A phenylalanine sits on a loop of acetyl-CoA acetyltransferase from Paenibacillus farraposensis, its aromatic ring next to an isoleucine. This greasy spot is part of the target site for a nanobody (VHH). The structures here are models, and computation, not experiment, decides whether each change strengthens binding, weakens it or leaves it alone.

Target: MLKVPYIFICEGIKVDKADFSPSNIFDRRIILKSPTFLENISLVIGLIGDKDDDQKEFTVKIRGKIFNASLPPLKYEFKGYDEITIFQGEIDKLPVSEDETIYFEVFFNNKIISQYPVKITLKEV

Starting nanobody: DVQLVESGGGLVQPGGSLRLSCAASESIDSFDPFAWYRQGPGEQRELVAVIAARDRTVYADSVKGRFTISRDNAKNMVYLLMSNLRPEDTAVYYCNRYLARPWGQGTQVTVSS

Computed backbone of the complex, before any changes:
């Protein structure tokens, strides 16, 4: 059974030897115009599974008010029962509008196993 | 898997117009976001337009007001109408579902006097 100890959105990731350092983790964004693109978005997912889960696929879906989008399927790499496998990737220009929450959802065996919300608010112009 | 084939590129003069077409191999769900991307010489591929449900559209600032993305779900087509073209718009243009892989061959647009 695949589990997700953490999932989050951030602006950047620095890798120093065996450690990684996300910068500016966020769960909300203020936009000045709607609709618009959010840029500089990195997704980080920590995964723990069983040896039998090695090479099984998981998917990430991005769900907004007016769309569902999917990242290409990803494979879990089992590294041992005491080690988290980390997926990280950039999300190219995310379309957003005011008054919505964007959900980043992790699916395994066609079931949601984790999610991370980002609230979008339009600043009055 | 939906396969997408781009067409409609060519050589045009600055200030000219072109309409690019993207033919899908199967039915397009109106809730599936589709995008046009471009890659100029020596540049990284960039997203220029997205069309989402209820024909909501979002454009990169560099093309806003000049490009129009649209779709015809009955014909399984996505379009990019490019107007007032500039030399900077010279690129290979790709169509795909938003964030999807793999890429097609694209269609070349060259804007030159």
């Amino acid at each position: 059974m695949l589990k997700v100890p953490y999932i989050f959105i951030c602006e950047g990731i620095k890798v120093d030897k065996a450690d990684f350092s996300p910068s500016n983790i966020f769960d909300r964004r203020i936009i000045l115009k709607s609709p618009t693109f959010l840029e500089n978005i990195s997704l980080v997912i920590g995964l723990i599974g069983d040896k039998d889960d090695d090479q099984k696929e998981f998917t990430v879906k991005i769900r907004g008010k007016i769309f569902n989008a999917s990242l290409p399927p990803l494979k879990y790499e089992f590294k041992g029962y005491d080690e988290i496998t980390i997926f990280q990737g950039e999300i190219d220009k995310l379309p957003v509008s005011e008054d919505e929450t964007i959900y980043f959802e992790v699916f395994f065996n066609n079931k949601i196993i984790s999610q991370y919300p980002v609230k979008i608010t339009l600043k009055e112009v | 898997d939906v396969q997408l084939v781009e067409s409609g590129g060519g050589l045009v003069q600055p200030g000219g117009s072109l309409r690019l077409s993207c033919a899908a191999s199967e039915s397009i769900d109106s809730f599936d976001p589709f995008a046009w991307y471009r890659q100029g010489p020596g540049e990284q591929r960039e997203l220029v337009a997205v069309i989402a449900a209820r024909d909501r559209t979002v454009y990169a600032d560099s093309v806003k007001g000049r490009f129009t993305i649209s779709r015809d779900n009955a014909k399984n087509m996505v379009y990019l109408l490019m107007s007032n073209l500039r030399p900077e718009d010279t690129a290979v243009y790709y169509c795909n579902r938003y964030l999807a892989r793999p890429w097609g061959q694209g269609t070349q647009v060259t804007v030159s006097s």

Numbering runs sequentially along each chain, without an antibody scheme. All mutations are in the nanobody, and each mutant is built from and compared with the reference, the best design so far.

## Mutant 1: Reworking CDR3

In CDR3, Tyr98 lies against target Ala69, Lys93, Leu94 and Pro95 and hydrogen-bonds to the target backbone. Leu99 meets target Leu71, Arg101 meets target Pro72, and CDR2's Thr57 grazes target Pro35. What do T57E, Y98L, L99S and R101W do?

Prediction: The mutant comes out far behind, with no reliable binding pose. Losing tyrosine's ring and hydroxyl is one plausible cause.

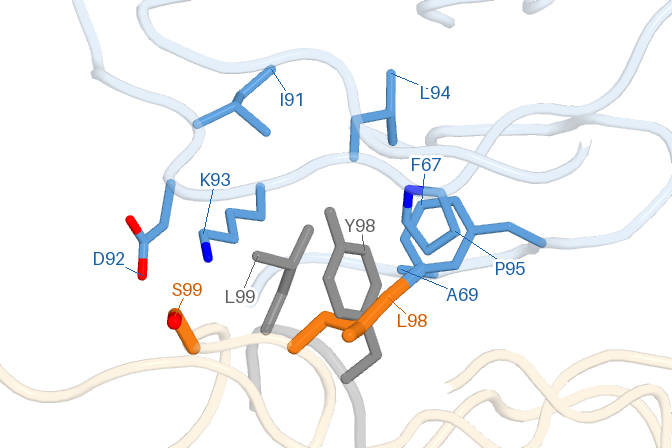
Y98L and L99S, with old side chains gray, new ones orange, and target residues including Ala69 and Leu94 blue. Here and below, any dashes link polar atoms that lie close in one sampled model; only those that persist from model to model count as bonds in the text.

## Mutant 2: Smaller side chains

Tyr59 only brushes target Phe37. What if Y59L accompanies Y98T, L99A and R101H, shrinking the same CDR3 trio?

Prediction: The set is strongly deleterious, and the nanobody cannot be placed with confidence. The shorter side chains probably cover too little hydrophobic surface.

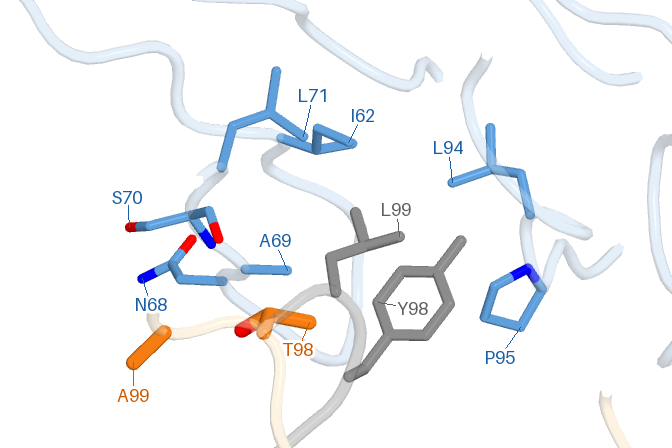
Y98T and L99A, overlaid on the reference pose, near target Ala69, Leu71 and Pro95.

## Mutant 3: Redistributing bulk

Phe31 in CDR1 rests on target Ile66 and Phe67, the loop's greasy pair, while Ala52 in CDR2 reaches only Ile66. How do F31G and A52L fare?

Prediction: They improve binding, and this mutant becomes the reference. Gly31 just skims target Asn68, but Leu52 spans target Ile66, Phe67 and Pro95. Leucine seems to take over the lost ring's job, though neither mutation is tested alone.

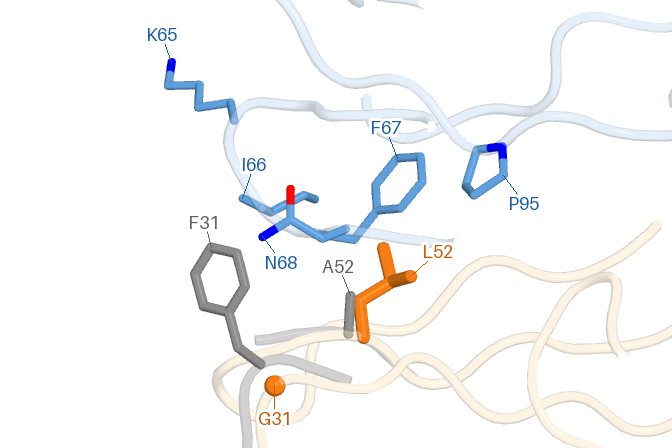
F31G and A52L beside target Ile66, Phe67 and Pro95.

## Mutant 4: Moving a proline

Pro33 touches target Phe67. Leu52 and Arg56 both contact target Ile66, with which Ala53 shares a backbone hydrogen bond. What follows from P33Y, L52A, A53G and R56P?

Prediction: Binding is severely impaired, and no dependable complex emerges. Alanine gives up leucine's reach, and the proline swaps may reshape both loops.

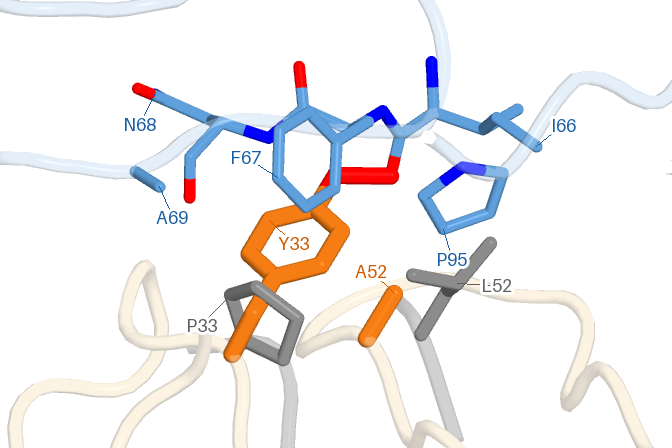
P33Y and L52A near target Ile66, Phe67 and Asn68.

## Mutant 5: Beside two rings

Pro33 and Val50 each lean on a target phenylalanine, Phe67 and Phe37 respectively. What happens with P33H and V50L?

Prediction: This pair comes out behind. His33 keeps target Phe67 and hydrogen-bonds to the backbone of target Asn68, and Leu50 adds target Pro95, but Arg101 leaves target Pro72. The added bulk may shift the nanobody, trading a distant contact for local ones.

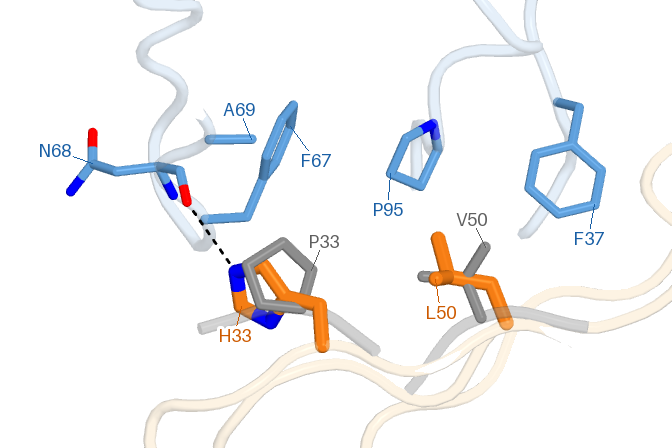
P33H and V50L with target Phe37, Phe67 and Asn68.

## Mutant 6: Branching near the backbone

Leu52 and Arg56 share target Ile66, Val58 covers target Pro35, Thr36 and Phe37, and Tyr98 bonds to the backbone of target Lys93. How do L52V, R56M, V58T and Y98I compare?

Prediction: They fall far behind, without a trustworthy pose. Isoleucine cannot supply tyrosine's side-chain hydrogen bond, which may be part of the cost.

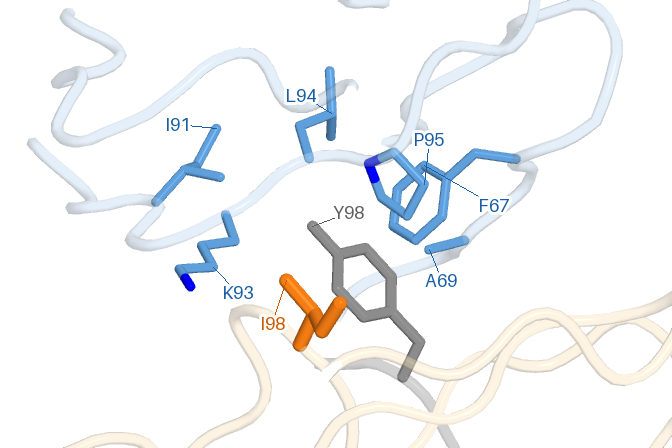
Y98I near target Ala69, Lys93 and Leu94.

## Mutant 7: CDR1 and CDR3 together

Gly31 hardly reaches target Asn68, and Pro33 sits on target Phe67. Tyr98 lies along target Lys93 to Pro95, with Leu99 on target Leu71. What comes of G31A, P33A, Y98W and L99M?

Prediction: The combination is beneficial, and all four mutations enter the reference. Trp98 keeps tyrosine's partners and adds target Ile62, Phe67, Ile91 and Asp92. Met99 extends to target Ile91 and Asp92. Ala31 makes a backbone hydrogen bond with target Asn68, while Ala33 touches the target only lightly.

In the nanobody framework, Tyr37 now hydrogen-bonds to target Asp92, and Glu46 forms a salt bridge with target Lys93. The broad indole probably fills this hydrophobic patch better, although the credit belongs to the whole set.

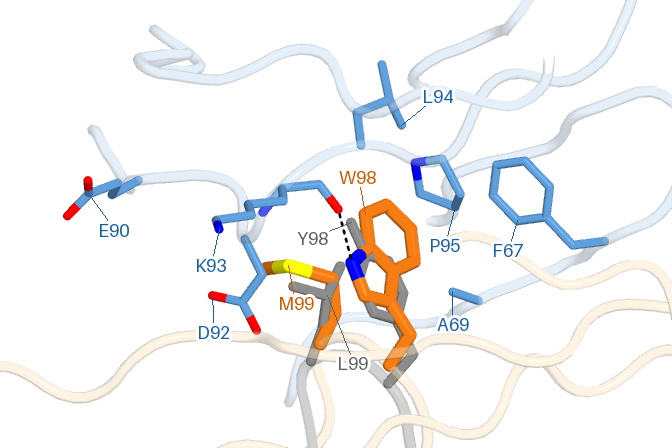
Y98W and L99M with target Phe67, Asp92 and Leu94.

## Mutant 8: Trading polarity

Val58 contacts target Pro35, Thr36, Phe37 and Pro95. Arg101 lies on target Pro72 and now pairs with target Asp92. What is the effect of V58T and R101I?

Prediction: Binding is greatly impaired, and the pose becomes uncertain. Threonine brings a hydroxyl to a mostly nonpolar patch, and isoleucine cannot form a salt bridge. Either could be responsible.

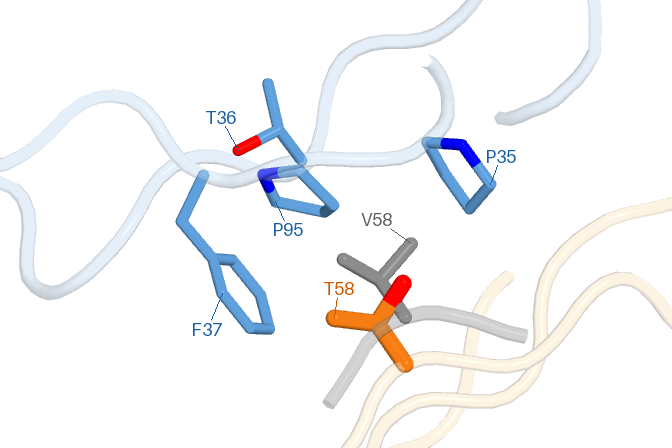
V58T beside target Pro35, Thr36, Phe37 and Pro95.

## Mutant 9: Charges in CDR3

Trp98 and Met99 both touch target Ile91, and Arg56 rests on target Ile66. How does the interface respond to R56K, W98D and M99R?

Prediction: The changes are highly deleterious, leaving no credible pose. Burying charges on a greasy surface means stripping away their water, a likely penalty at nanobody positions 98 and 99.

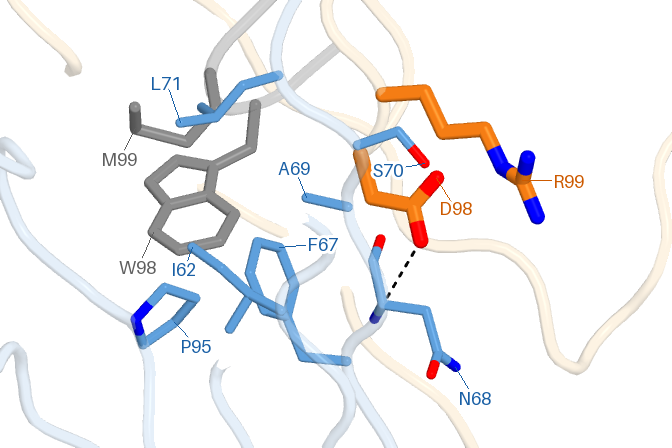
W98D and M99R near target Ile62, Phe67 and Leu71.

## Mutant 10: Phenylalanine at 98

Ala31 bonds to target Asn68, which Asp32 merely grazes, while Val58 and Trp98 share target Pro95. Where do A31L, D32E, V58N and W98F lead?

Prediction: The mutant lands far behind, with no settled placement. Phenylalanine is aromatic but lacks a side-chain hydrogen-bond donor, and asparagine makes position 58 polar. Both may matter.

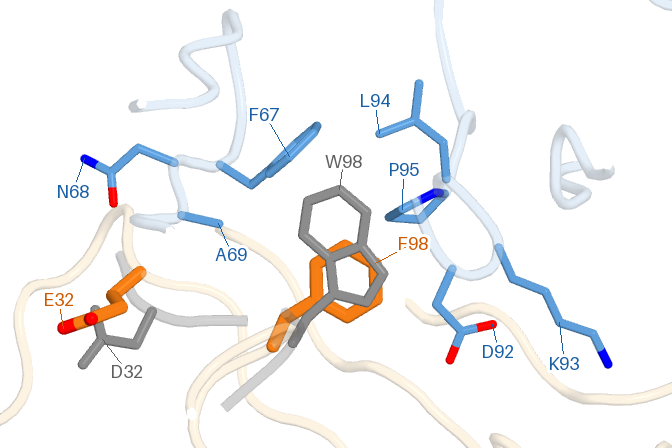
W98F and D32E with target Phe67, Asn68 and Lys93.

## Mutant 11: Aromatics in CDR2

Leu52 bridges target Ile66, Phe67 and Pro95, with Arg56 also on Ile66. What do L52F and R56Y bring?

Prediction: They sharply impair binding, and the complex cannot be modelled reliably. Two rigid rings may crowd a space that suits more adaptable side chains.

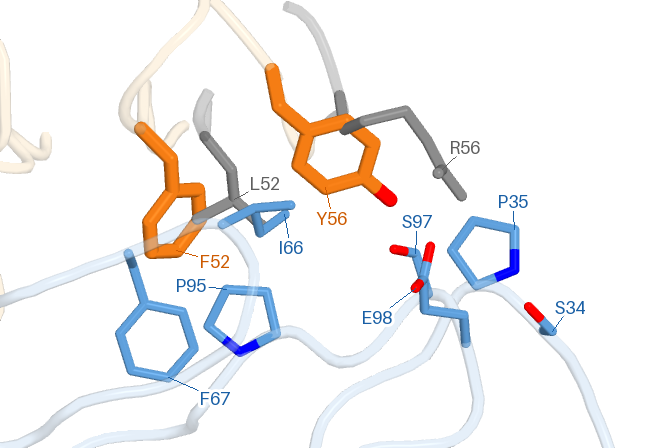
L52F and R56Y near target Ile66, Phe67 and Ser97.

## Mutant 12: Resizing CDR2

Arg54 brushes target Ile66, where Leu52 sits, and Val58 covers target Phe37. What about L52F with R54S and V58G?

Prediction: This set is strongly deleterious too, with no convincing pose. Suspicion of Phe52 grows, but glycine also removes all side-chain packing at position 58.

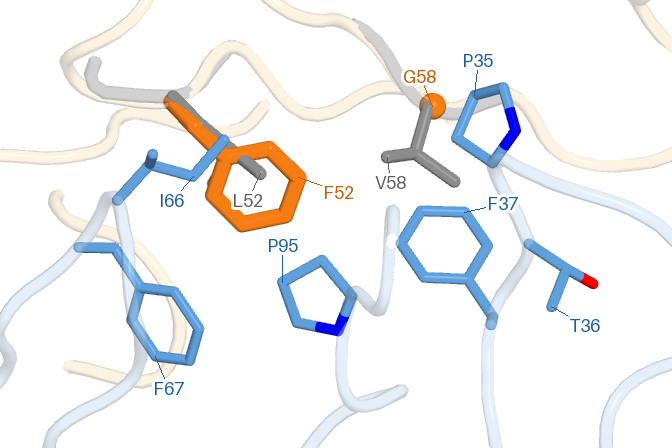
L52F and V58G, overlaid on the reference pose, near target Phe37, Ile66 and Phe67.

## Mutant 13: Tyrosine revisited

Trp98 reaches target Ile62 and Ile91, Arg56 touches target Ile66, and Arg101 pairs with target Asp92. How do R56K, W98Y and R101G perform?

Prediction: The mutant comes out behind. Tyr98 bonds to the target backbone but misses target Ile62, Ala69 and Ile91. Lys56 finds no lasting partner, and Gly101 loses the salt bridge. Ala33 settles onto target Phe67, yet framework Tyr37 and Glu46 let go. The thinner interface probably explains the decline.

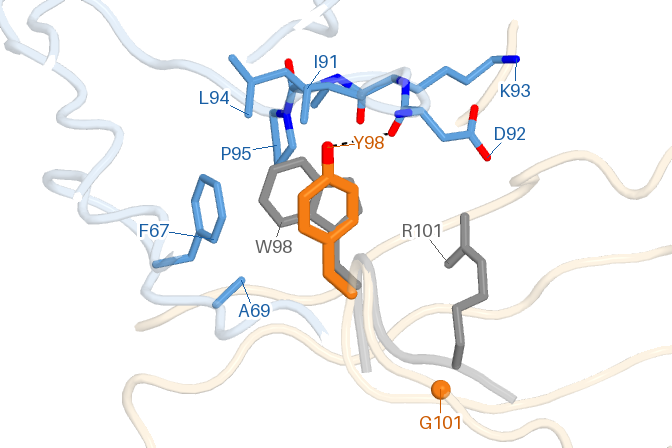
W98Y and R101G with target Ala69, Ile91 and Asp92.

## Mutant 14: Across three loops

Ala33 and Thr57 lightly touch target Phe67 and Pro35 respectively, while Leu52 and Trp98 both press on that phenylalanine. What results from A33Y, L52V, T57V and W98M?

Prediction: Binding is heavily impaired, and no clear pose appears. Methionine lacks the indole's flat face, and tyrosine may be too large for position 33.

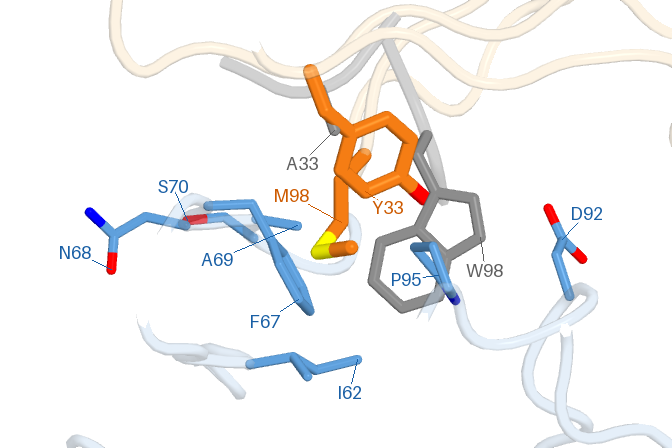
W98M and A33Y, overlaid on the reference pose, near target Ile62, Phe67 and Asn68.

## Mutant 15: One carbon each

Asp32 skims target Asn68, Ala53 bonds to the backbone of target Ile66, and Val58 covers the patch around target Phe37. What do D32E, A53G and V58L change?

Prediction: The trio comes out ahead and becomes the reference. Leu58 keeps valine's partners, perhaps fitting them more snugly. Glu32 stays peripheral, and Gly53 loses the backbone bond.

Elsewhere, Ala33 gains packing against target Phe67 and a backbone bond with target Asn68, and Arg56 hydrogen-bonds to target Ser97. Glu46 and Trp98 both release target Lys93. With gains and losses mixed, the contacts point to no single cause.

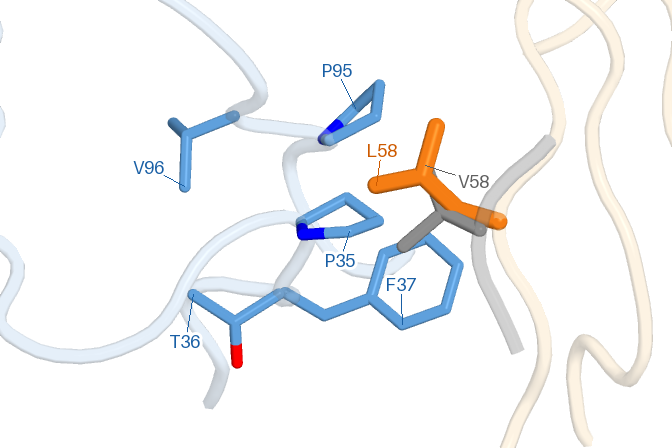
V58L beside target Pro35, Thr36, Phe37 and Pro95.

## Mutant 16: Lysines and a proline

Arg56 and Arg101 form salt bridges with target Glu98 and Asp92 respectively, and Leu52 still covers target Ile66 and Phe67. How do L52P, R56K and R101K turn out?

Prediction: They are severely deleterious, and the binding mode is unresolved. Keeping the charges is not enough here: proline may distort CDR2, and lysine lacks arginine's broad hydrogen-bonding group.

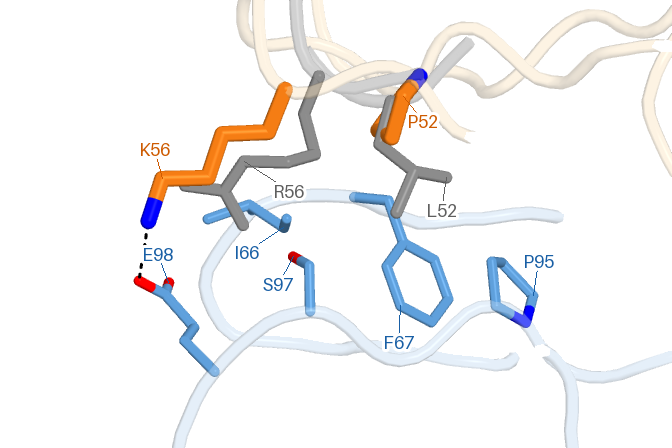
L52P and R56K near target Ile66, Ser97 and Glu98.

## Mutant 17: Polar replacements

Ala31 and Ala33 both make backbone bonds with target Asn68, and Met99 spans target Leu71, Ile91 and Asp92. What happens with A31H, A33Q and M99N?

Prediction: The mutant falls far behind. Gln33 still holds target Phe67 and Asn68, but His31 has no stable contact and Asn99 retains only target Leu71. Trp98 regains its bond to the backbone of target Lys93, while Arg56 and Arg101 lose packing against target Ser97 and Pro72 respectively. The reduced packing and the lost bond at position 31 likely outweigh that gain.

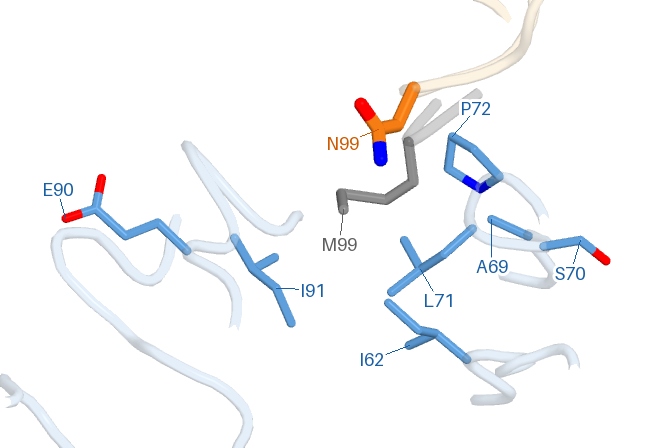
M99N with target Leu71, Pro72 and Ile91.

## What the target wants

Mutant 15 is the best design overall, far ahead of the start in the prediction and with a confidently modelled interface. It carries F31A, D32E, P33A, A52L, A53G, V58L, Y98W and L99M.

Final nanobody: DVQLVESGGGLVQPGGSLRLSCAASESIDSAEAFAWYRQGPGEQRELVAVILGRDRTLYADSVKGRFTISRDNAKNMVYLLMSNLRPEDTAVYYCNRWMARPWGQGTQVTVSS

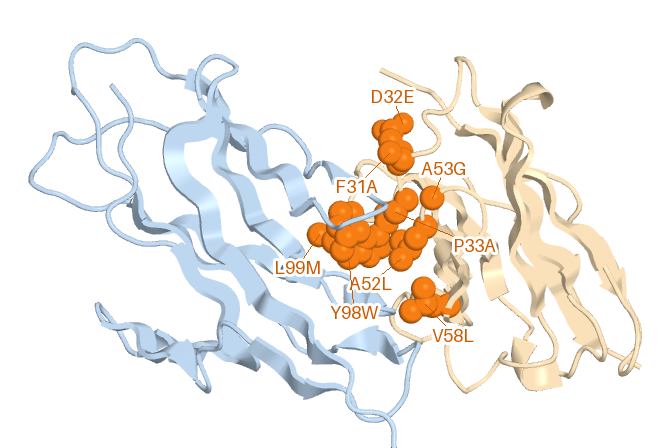
The final complex, with the target pale blue, the nanobody pale orange, and side chains that differ from the start as orange spheres.

Because the mutations always come in groups, preferences at single positions are inferences. The predictions favor hydrophobic coverage around target Phe67 and Pro95, centered on nanobody Trp98, whose large ring also donates a hydrogen bond to the target backbone. Tyrosine, another aromatic donor, is the only other residue seen there in a reliable pose. Leucines at nanobody positions 52 and 58 cover the target's Ile66 and Phe37 patches, and Met99 links target Leu71 and Ile91.

Around that core, the predictions favor alanines at nanobody positions 31 and 33, whose backbones pair with target Asn68, and arginines at 56 and 101, facing target Glu98 and Asp92. The nanobody's Leu47 and Val50 add packing against target Phe37, and its Tyr37 bonds to target Asp92.

They disfavor designs with nonaromatic residues at nanobody position 98, polar or tiny ones at 58 and 99, bulky ones at 33, phenylalanine or proline at 52, or a replacement for either arginine.